User: A tryptophan followed by two lysines marks this site on the RNA 2',3'-cyclic phosphodiesterase from Methylococcaceae. What does it want from a 76-residue minibinder?

Target sequence: MKRLFFAIWPDECTRQQCVKIANAVVPEQAHSVQAANIHVTLLFLGNIDPDKEERFKQALAAVQAPRMTLCFDKLSFWKKPGILCLTTTNPSPEIESFVEVLSKLARGLGIPIDERPFKPHVTLAKKVKNQVSLGFDPIIWHSSSFSLVESCQVSSGIVYRTVGEWKANKA

Starting binder: MSDREASPAFEAAYDAAEDAYKEGDVEALLDFASAINDPEGLEALKEEFGVDDQELDDLLDAVVDFNPELFMEDEQ

A model of the two together, with the target as the first chain:
Amino acid sequence: MKRLFFAIWPDECTRQQCVKIANAVVPEQAHSVQAANIHVTLLFLGNIDPDKEERFKQALAAVQAPRMTLCFDKLSFWKKPGILCLTTTNPSPEIESFVEVLSKLARGLGIPIDERPFKPHVTLAKKVKNQVSLGFDPIIWHSSSFSLVESCQVSSGIVYRTVGEWKANKA
Amino acid sequence: MSDREASPAFEAAYDAAEDAYKEGDVEALLDFASAINDPEGLEALKEEFGVDDQELDDLLDAVVDFNPELFMEDEQ
């Protein structure tokens, strides 16, 4: 069994923009997300057996990976979990449609998924106690691939391991 | 290779949170995330599952990723 989810990863420029925002706003007692772990989750799958993982990958061979553009223009504080994250005021119907493609494949394999609307976020910090306000230029996140990622718990914390990647065609 | 499997305690805590997610038990997920972020709740979860502080921090990452909409509140 592997703990799997679909995600997109930032390029280095976008990663550093996220790090810069986090460094400017993270309170003294909060814990910043490591630069290497900055990502956007597209769809959480949970514990998946090797047979379902293989069938999912086979089904994805026929799916064209889209080019994705997200605009992260809002700094959100989620009080209950103590999470500071980037969110968007400009949803993308194209990405919502792609997440629905992944969701349909998951349902076809008998994988329980959340049916609530997709709302992208980038976690910047944990153990945040109060909301933070900062004016910043929107971060434009470009992606030409998506990944199937394993969440691994190791002695130093969570490590993310890519177990599949699908790239968009040129143009 | 250098990757190790999670402890049995972490696996049990993760499975409990994932079961709540798969059952659509929104209240249980919110309570779990809130408890991890609260000193008294964190100690109760450590006692219940036998997990350490790092393991609970890692569980919070997972619980938030299950469905971030659950945690979207207008606190601003």

Expert: That tryptophan, the target's W78, shares the site with F44 and the basic R3, R116, K119 and K126. Every structure and binding effect here is computed, not measured. Each mutant makes substitutions in the running best, initially the starting binder, and is compared with it.

User: Binder E69 lies against target R116 and forms a salt bridge with K119. Is E69→R neutral for binding?

Expert: Yes, it is predicted to be neutral, so the starting binder stays. Arginine keeps the R116 contact but loses the bridge, which suggests that this charge pair adds little.

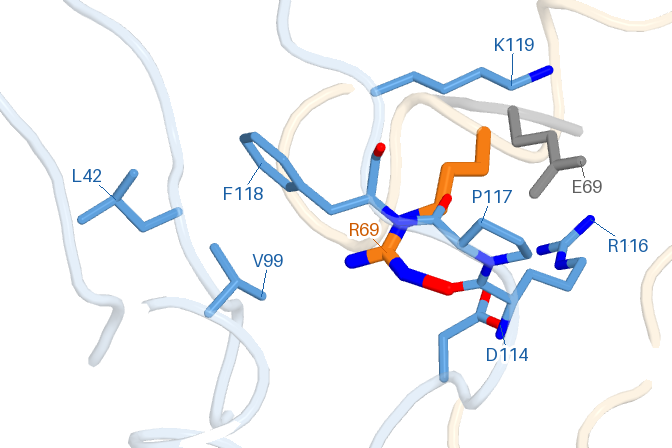
E69→R, with the old side chain gray, the new one orange and target residues, including R116 and K119, blue. Throughout, dashed lines are the polar contacts of just the one model drawn; a bond that most other predictions lack is treated as absent in the text.

User: Binder V26 only grazes target R116. Does V26→H leave binding increased, decreased or unchanged?

Expert: Increased, in the prediction, and this mutant becomes the running best. Histidine merely brushes target D114, which explains little. The benefit may be indirect, since binder F10 gains contact with target R3, and binder A33 with target P81.

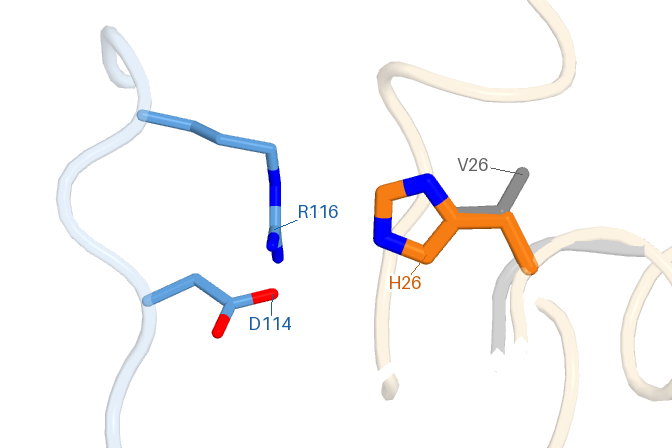
V26→H near target D114 and R116.

User: Binder E5, in a loop, skims target Q153, while F66, in helix 4, rests on target F44 and hydrogen-bonds to R116 through its backbone. After E5→P and F66→M, how well does it bind?

Expert: Probably better, by the model, and both are carried forward. Proline still skims Q153, and methionine keeps F44 without the backbone bond. Proline may steady the loop, or flexible methionine may fit the ring better, but their effects cannot be separated.

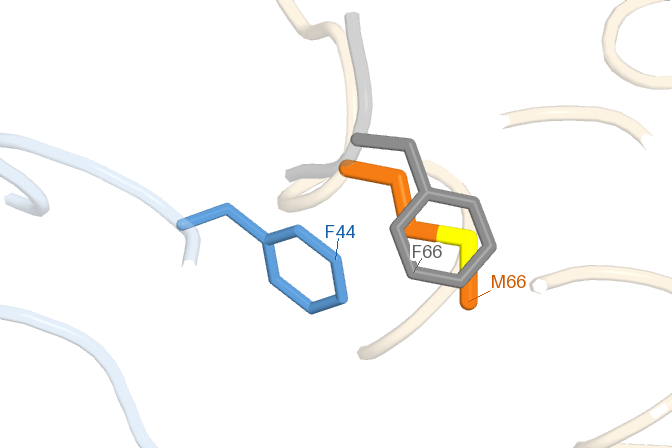
F66→M beside target F44.

User: Binder A33, in helix 2, touches target P81, and M72, in helix 5, lies against target W78 and K119. Is A33→G with M72→L neutral?

Expert: No, it is predicted to be detrimental, and neither is kept. Leucine retains both partners, while glycine hardly reaches P81. Glycine may also loosen the helix, though either substitution could be responsible.

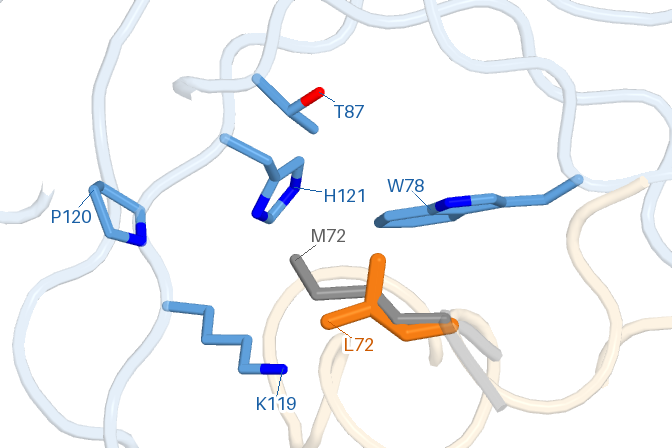
M72→L beside target W78 and K119.

User: Binder E18, in helix 1, meets target G46 and hydrogen-bonds to N47's backbone and side chain. How would you classify E18→R together with M72→E, at that W78 and K119 contact?

Expert: Predicted binding is greatly decreased, so the running best stands. Glutamate 72 keeps W78 and forms a salt bridge with K119, but arginine 18 loses the N47 bonds. That loss is a plausible cause, though a charge beside tryptophan could also cost something.

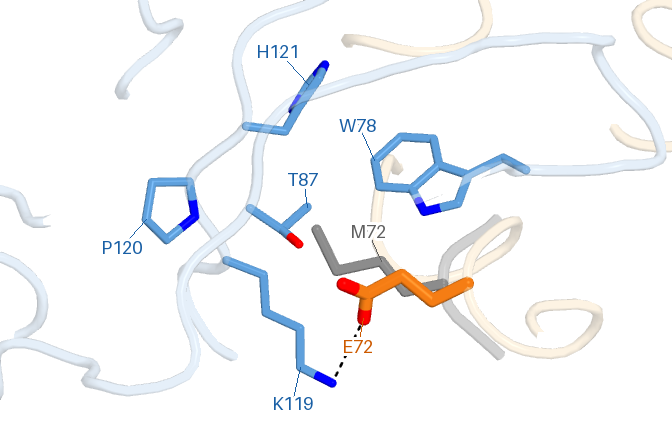
M72→E beside target W78 and K119.

User: Binder D58, in helix 4, hydrogen-bonds to target Q153 and touches G157 and I158. How does binding fare after D58→H?

Expert: It is expected to be weaker, so aspartate stays. Histidine bonds to target S151 and Q153 but leaves G157, and binder A6 and F10 lose their contacts with Q153. The larger ring may displace the binder's N-terminal stretch from this loop.

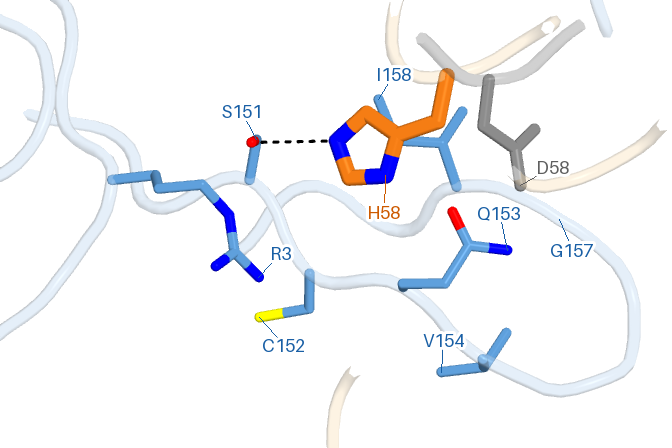
D58→H among target S151, Q153 and I158.

User: Binder Y14 leans on target R3, and L30 just reaches target K80. Are Y14→L and L30→H neutral together?

Expert: Yes, neutral in the model, and neither is adopted. Leucine keeps R3, and histidine sits more fully against K80. Position 14 may not need a ring, at least in this pairing.

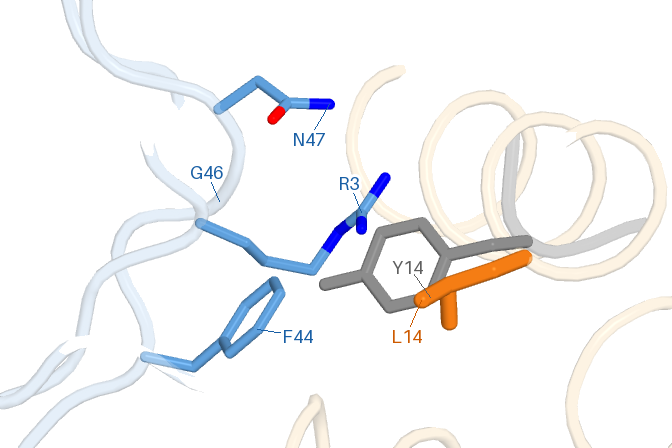
Y14→L near target R3 and F44.

User: With binder Y14 on target R3, and M72 on target W78 and K119, do Y14→F and M72→Y increase binding, decrease it or leave it unchanged?

Expert: Computed binding is essentially unchanged, and the running best stays. Phenylalanine adds target F44, while tyrosine adds T87 and a hydrogen bond to P120's backbone. Binder E18 fits less closely against target N47, which may offset those gains.

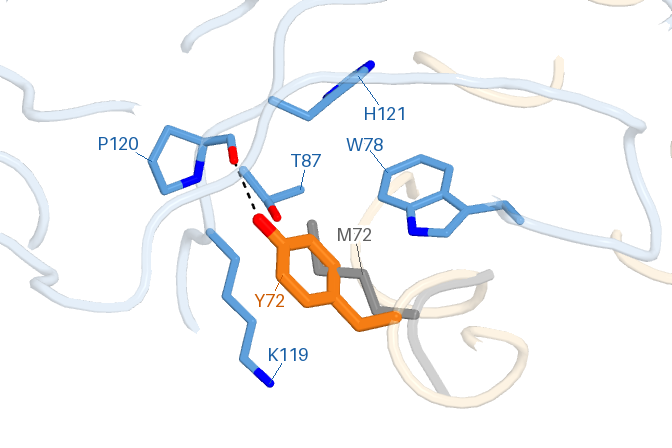
M72→Y among target W78, T87, K119 and P120.

User: Binder N37 hydrogen-bonds to the backbone of target K79 and K80, and L60 nestles against target P81, I83 and K126. How well does it bind after N37→E and L60→N?

Expert: Probably less well, the model says, so both are dropped. Glutamate touches K79 without those bonds, and asparagine 60 bonds to P81's backbone but leaves I83 and K126. Losing either a hydrogen-bond donor at 37 or nonpolar bulk at 60 could explain it.

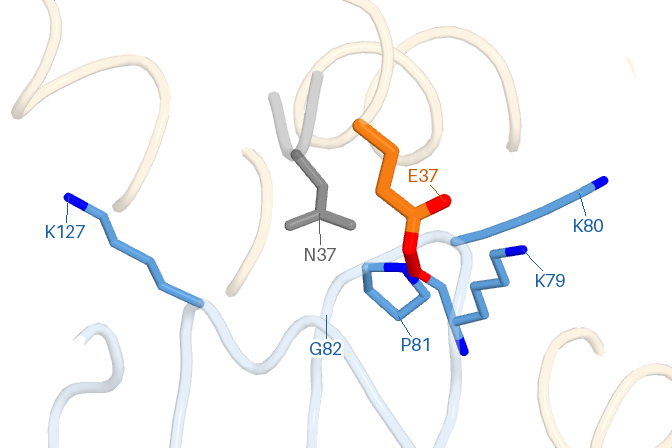
N37→E beside target K79, K80 and P81.

User: Binder D61 forms a salt bridge with target K126, and E69 now lies along target R116, P117 and K119. Is D61→E with E69→R a neutral change?

Expert: No, it is predicted to be beneficial, giving a new running best. Glutamate keeps the bridge, and arginine bonds to P117's backbone despite the like charge of K119 nearby. Binder D65 also gains a hydrogen bond to target H39. E69→R alone is neutral in the starting binder, so the longer acid or the combination may matter.

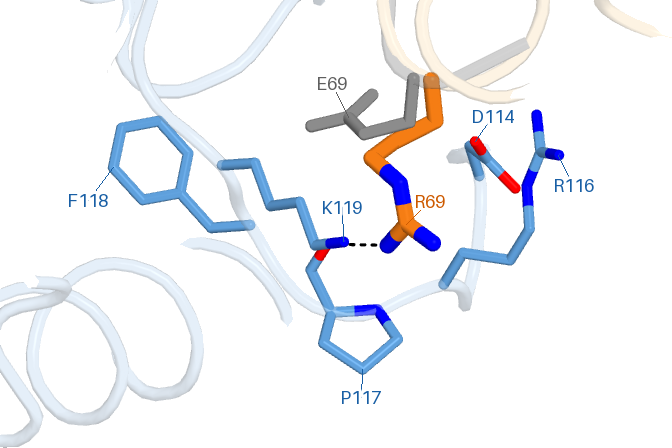
E69→R beside target R116, P117 and K119.

User: Binder D57 bonds to target H31 and pairs with K126, while D65 hydrogen-bonds to target H39, T41 and H121. How would you classify D57→E with D65→L?

Expert: Predicted binding is about unchanged, and neither is retained. Glutamate adds a salt bridge to target K127, while leucine trades the hydrogen bonds for contact with target F5, T41 and F44. This pocket seems to offer both polar and nonpolar partners.

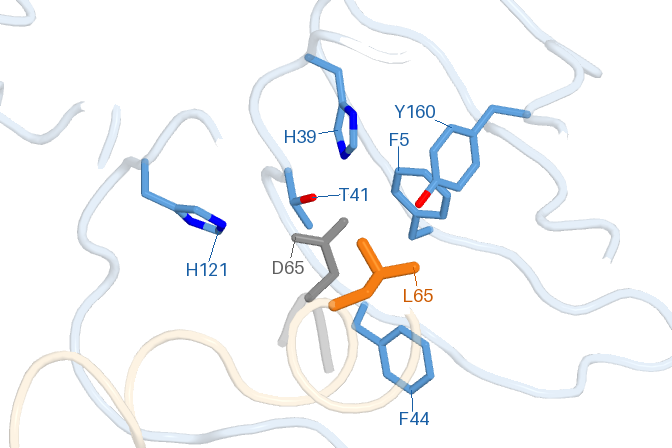
D65→L among target F5, H39, T41 and F44.

User: Binder I36, in helix 2, hydrogen-bonds through its backbone to target K127. After I36→V, how well does it bind?

Expert: Far less well, according to the prediction, so isoleucine stays. Valine has no lasting target contact, and binder L60 loses target I83 and K126. A backbone bond does not explain the side-chain preference, but isoleucine's extra carbon may help hold helices 2 and 4 in place.

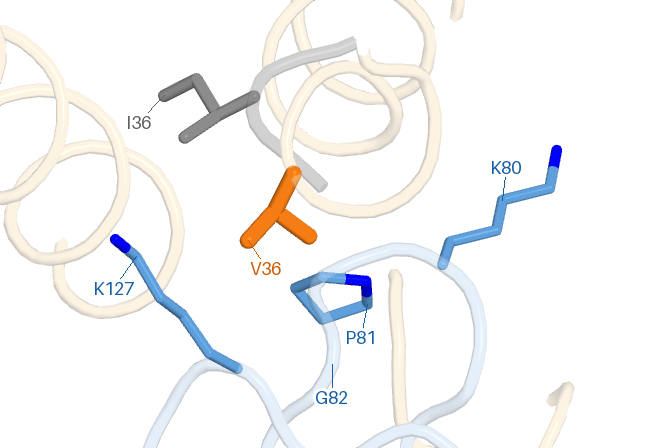
I36→V near target P81 and K127.

User: Binder E18 holds target G46 and N47, whereas A62 has no consistent partner. Is E18→R with A62→E neutral?

Expert: No, it is modelled as detrimental and is not kept. Arginine shifts to target F44, G46 and the L45 backbone, and glutamate 62 bonds to target S151. The N47 bonds vanish again, making their loss the likelier cause.

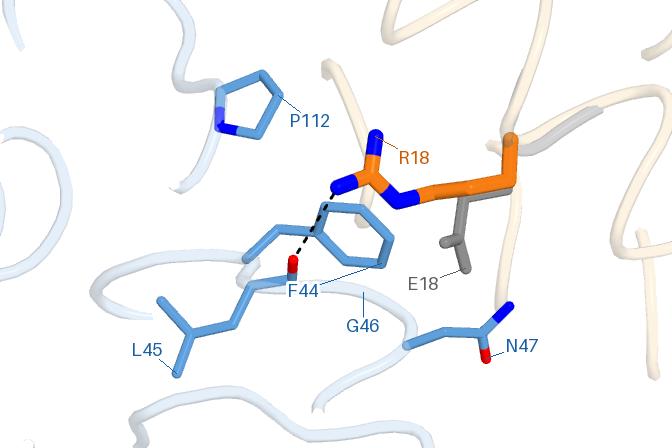
E18→R beside target F44, L45, G46 and N47.

User: What about E18→R with D65→L, replacing the partners of target N47 and of H39, T41 and H121: increased, decreased or unchanged?

Expert: Sharply decreased, in the prediction, and the running best holds. Leucine again meets target F5, T41 and F44, while arginine scarcely reaches N47. Binder E11 and D15 also lose their salt bridges to target R3, so a positive charge here may unsettle helix 1's acidic face.

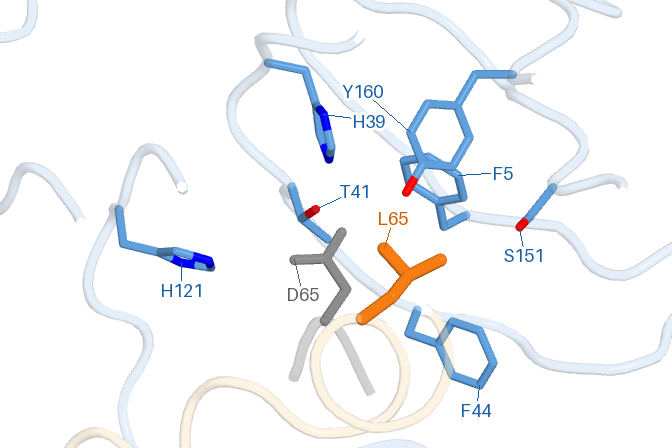
D65→L near target F5, T41, F44 and H121.

User: Binder F71 rests against target W78 and P81. How well does it bind after F71→L plus D65→L, at that same polar cluster?

Expert: Probably less well, as modelled, so neither goes forward. Leucine 65 finds the same partners as before, but leucine 71 makes no stable contact. Since D65→L is tolerated alongside D57→E, the missing aromatic ring is the stronger suspect.

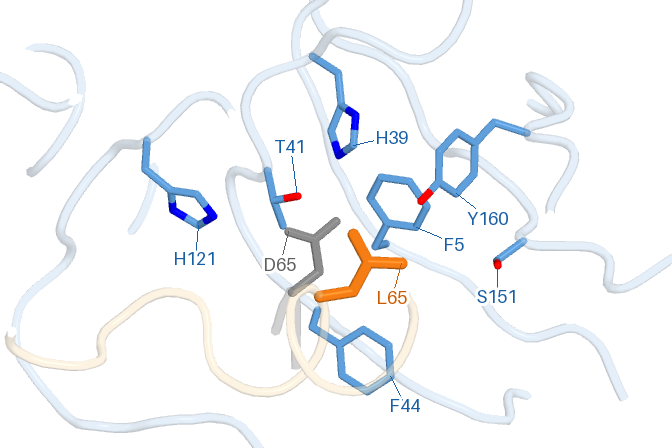
D65→L with target F5, H39, T41 and F44.

User: Is A62→E neutral by itself, given that this binder alanine has no regular target contact?

Expert: Yes, it is computed to be neutral, and alanine stays. Glutamate bonds to target S151 and touches I158, while binder D15 loses its bridge to target R3, perhaps cancelling the gain. This points further to E18→R as the liability when the two are paired.

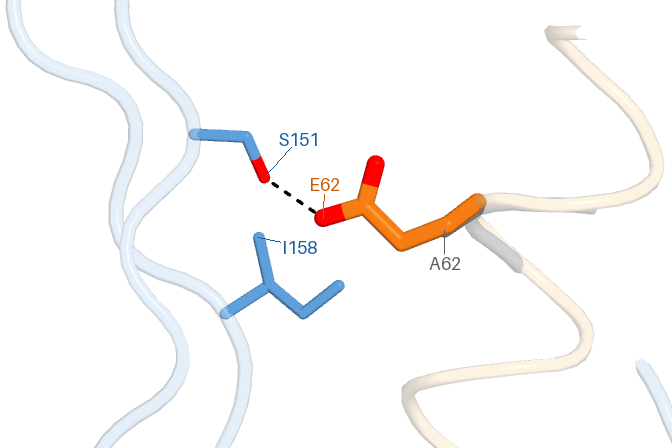
A62→E beside target S151 and I158.

User: Binder P5 brushes target Q153, and L60 sits against target I83 and K126. How is binding after P5→Q and L60→T?

Expert: It is expected to be weaker, and both are discarded. Glutamine only grazes Q153 and V154, while threonine meets target P81 instead of I83 and K126. Binder D3 also loses its hold on target V154 to S156. A looser loop, a smaller and more polar residue at 60, or both may be responsible.

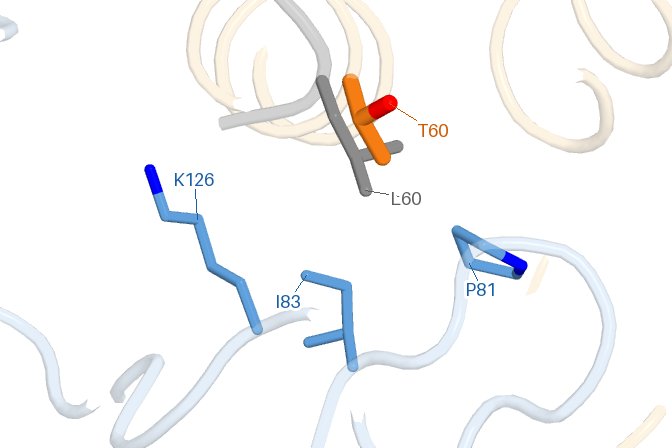
L60→T near target P81, I83 and K126.

User: Which design comes out best overall?

Expert: The one carrying E5→P, V26→H, D61→E, F66→M and E69→R, which is predicted to bind far better than the start, with a confidently modelled interface.

Final binder: MSDRPASPAFEAAYDAAEDAYKEGDHEALLDFASAINDPEGLEALKEEFGVDDQELDDLLEAVVDMNPRLFMEDEQ

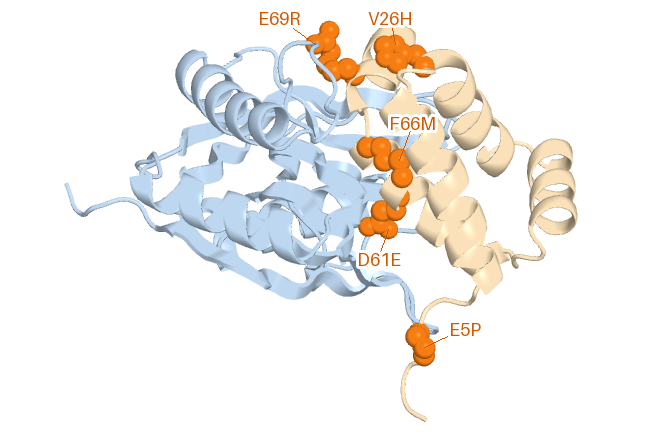
The final complex, with the target pale blue, the binder pale orange and side chains that differ from the start as orange spheres.

User: So what does this target want from a binder?

Expert: The predictions favor an acidic face on helix 1, with binder E11 and D15 toward target R3 and binder E18 bonded to target N47. They favor nonpolar cover for target W78, P81 and I83, supplied by binder L60, V64, P68, F71 and M72, with M66 against target F44. Around that, binder N37 offers an amide to the target backbone, compact D58 fits beside target Q153, and acids at 57 and 61 pair with target K126. Binder H26 helps and I36 matters, despite little direct contact.

Binder positions 14, 62, 65 and 72 accept some variation, though added contacts there bring no predicted gain. The predictions argue against valine at 36 and histidine at 58 and, less certainly because they come from paired substitutions, against arginine at 18, small polar residues at 60, glutamate at 37 and losing the ring at 71.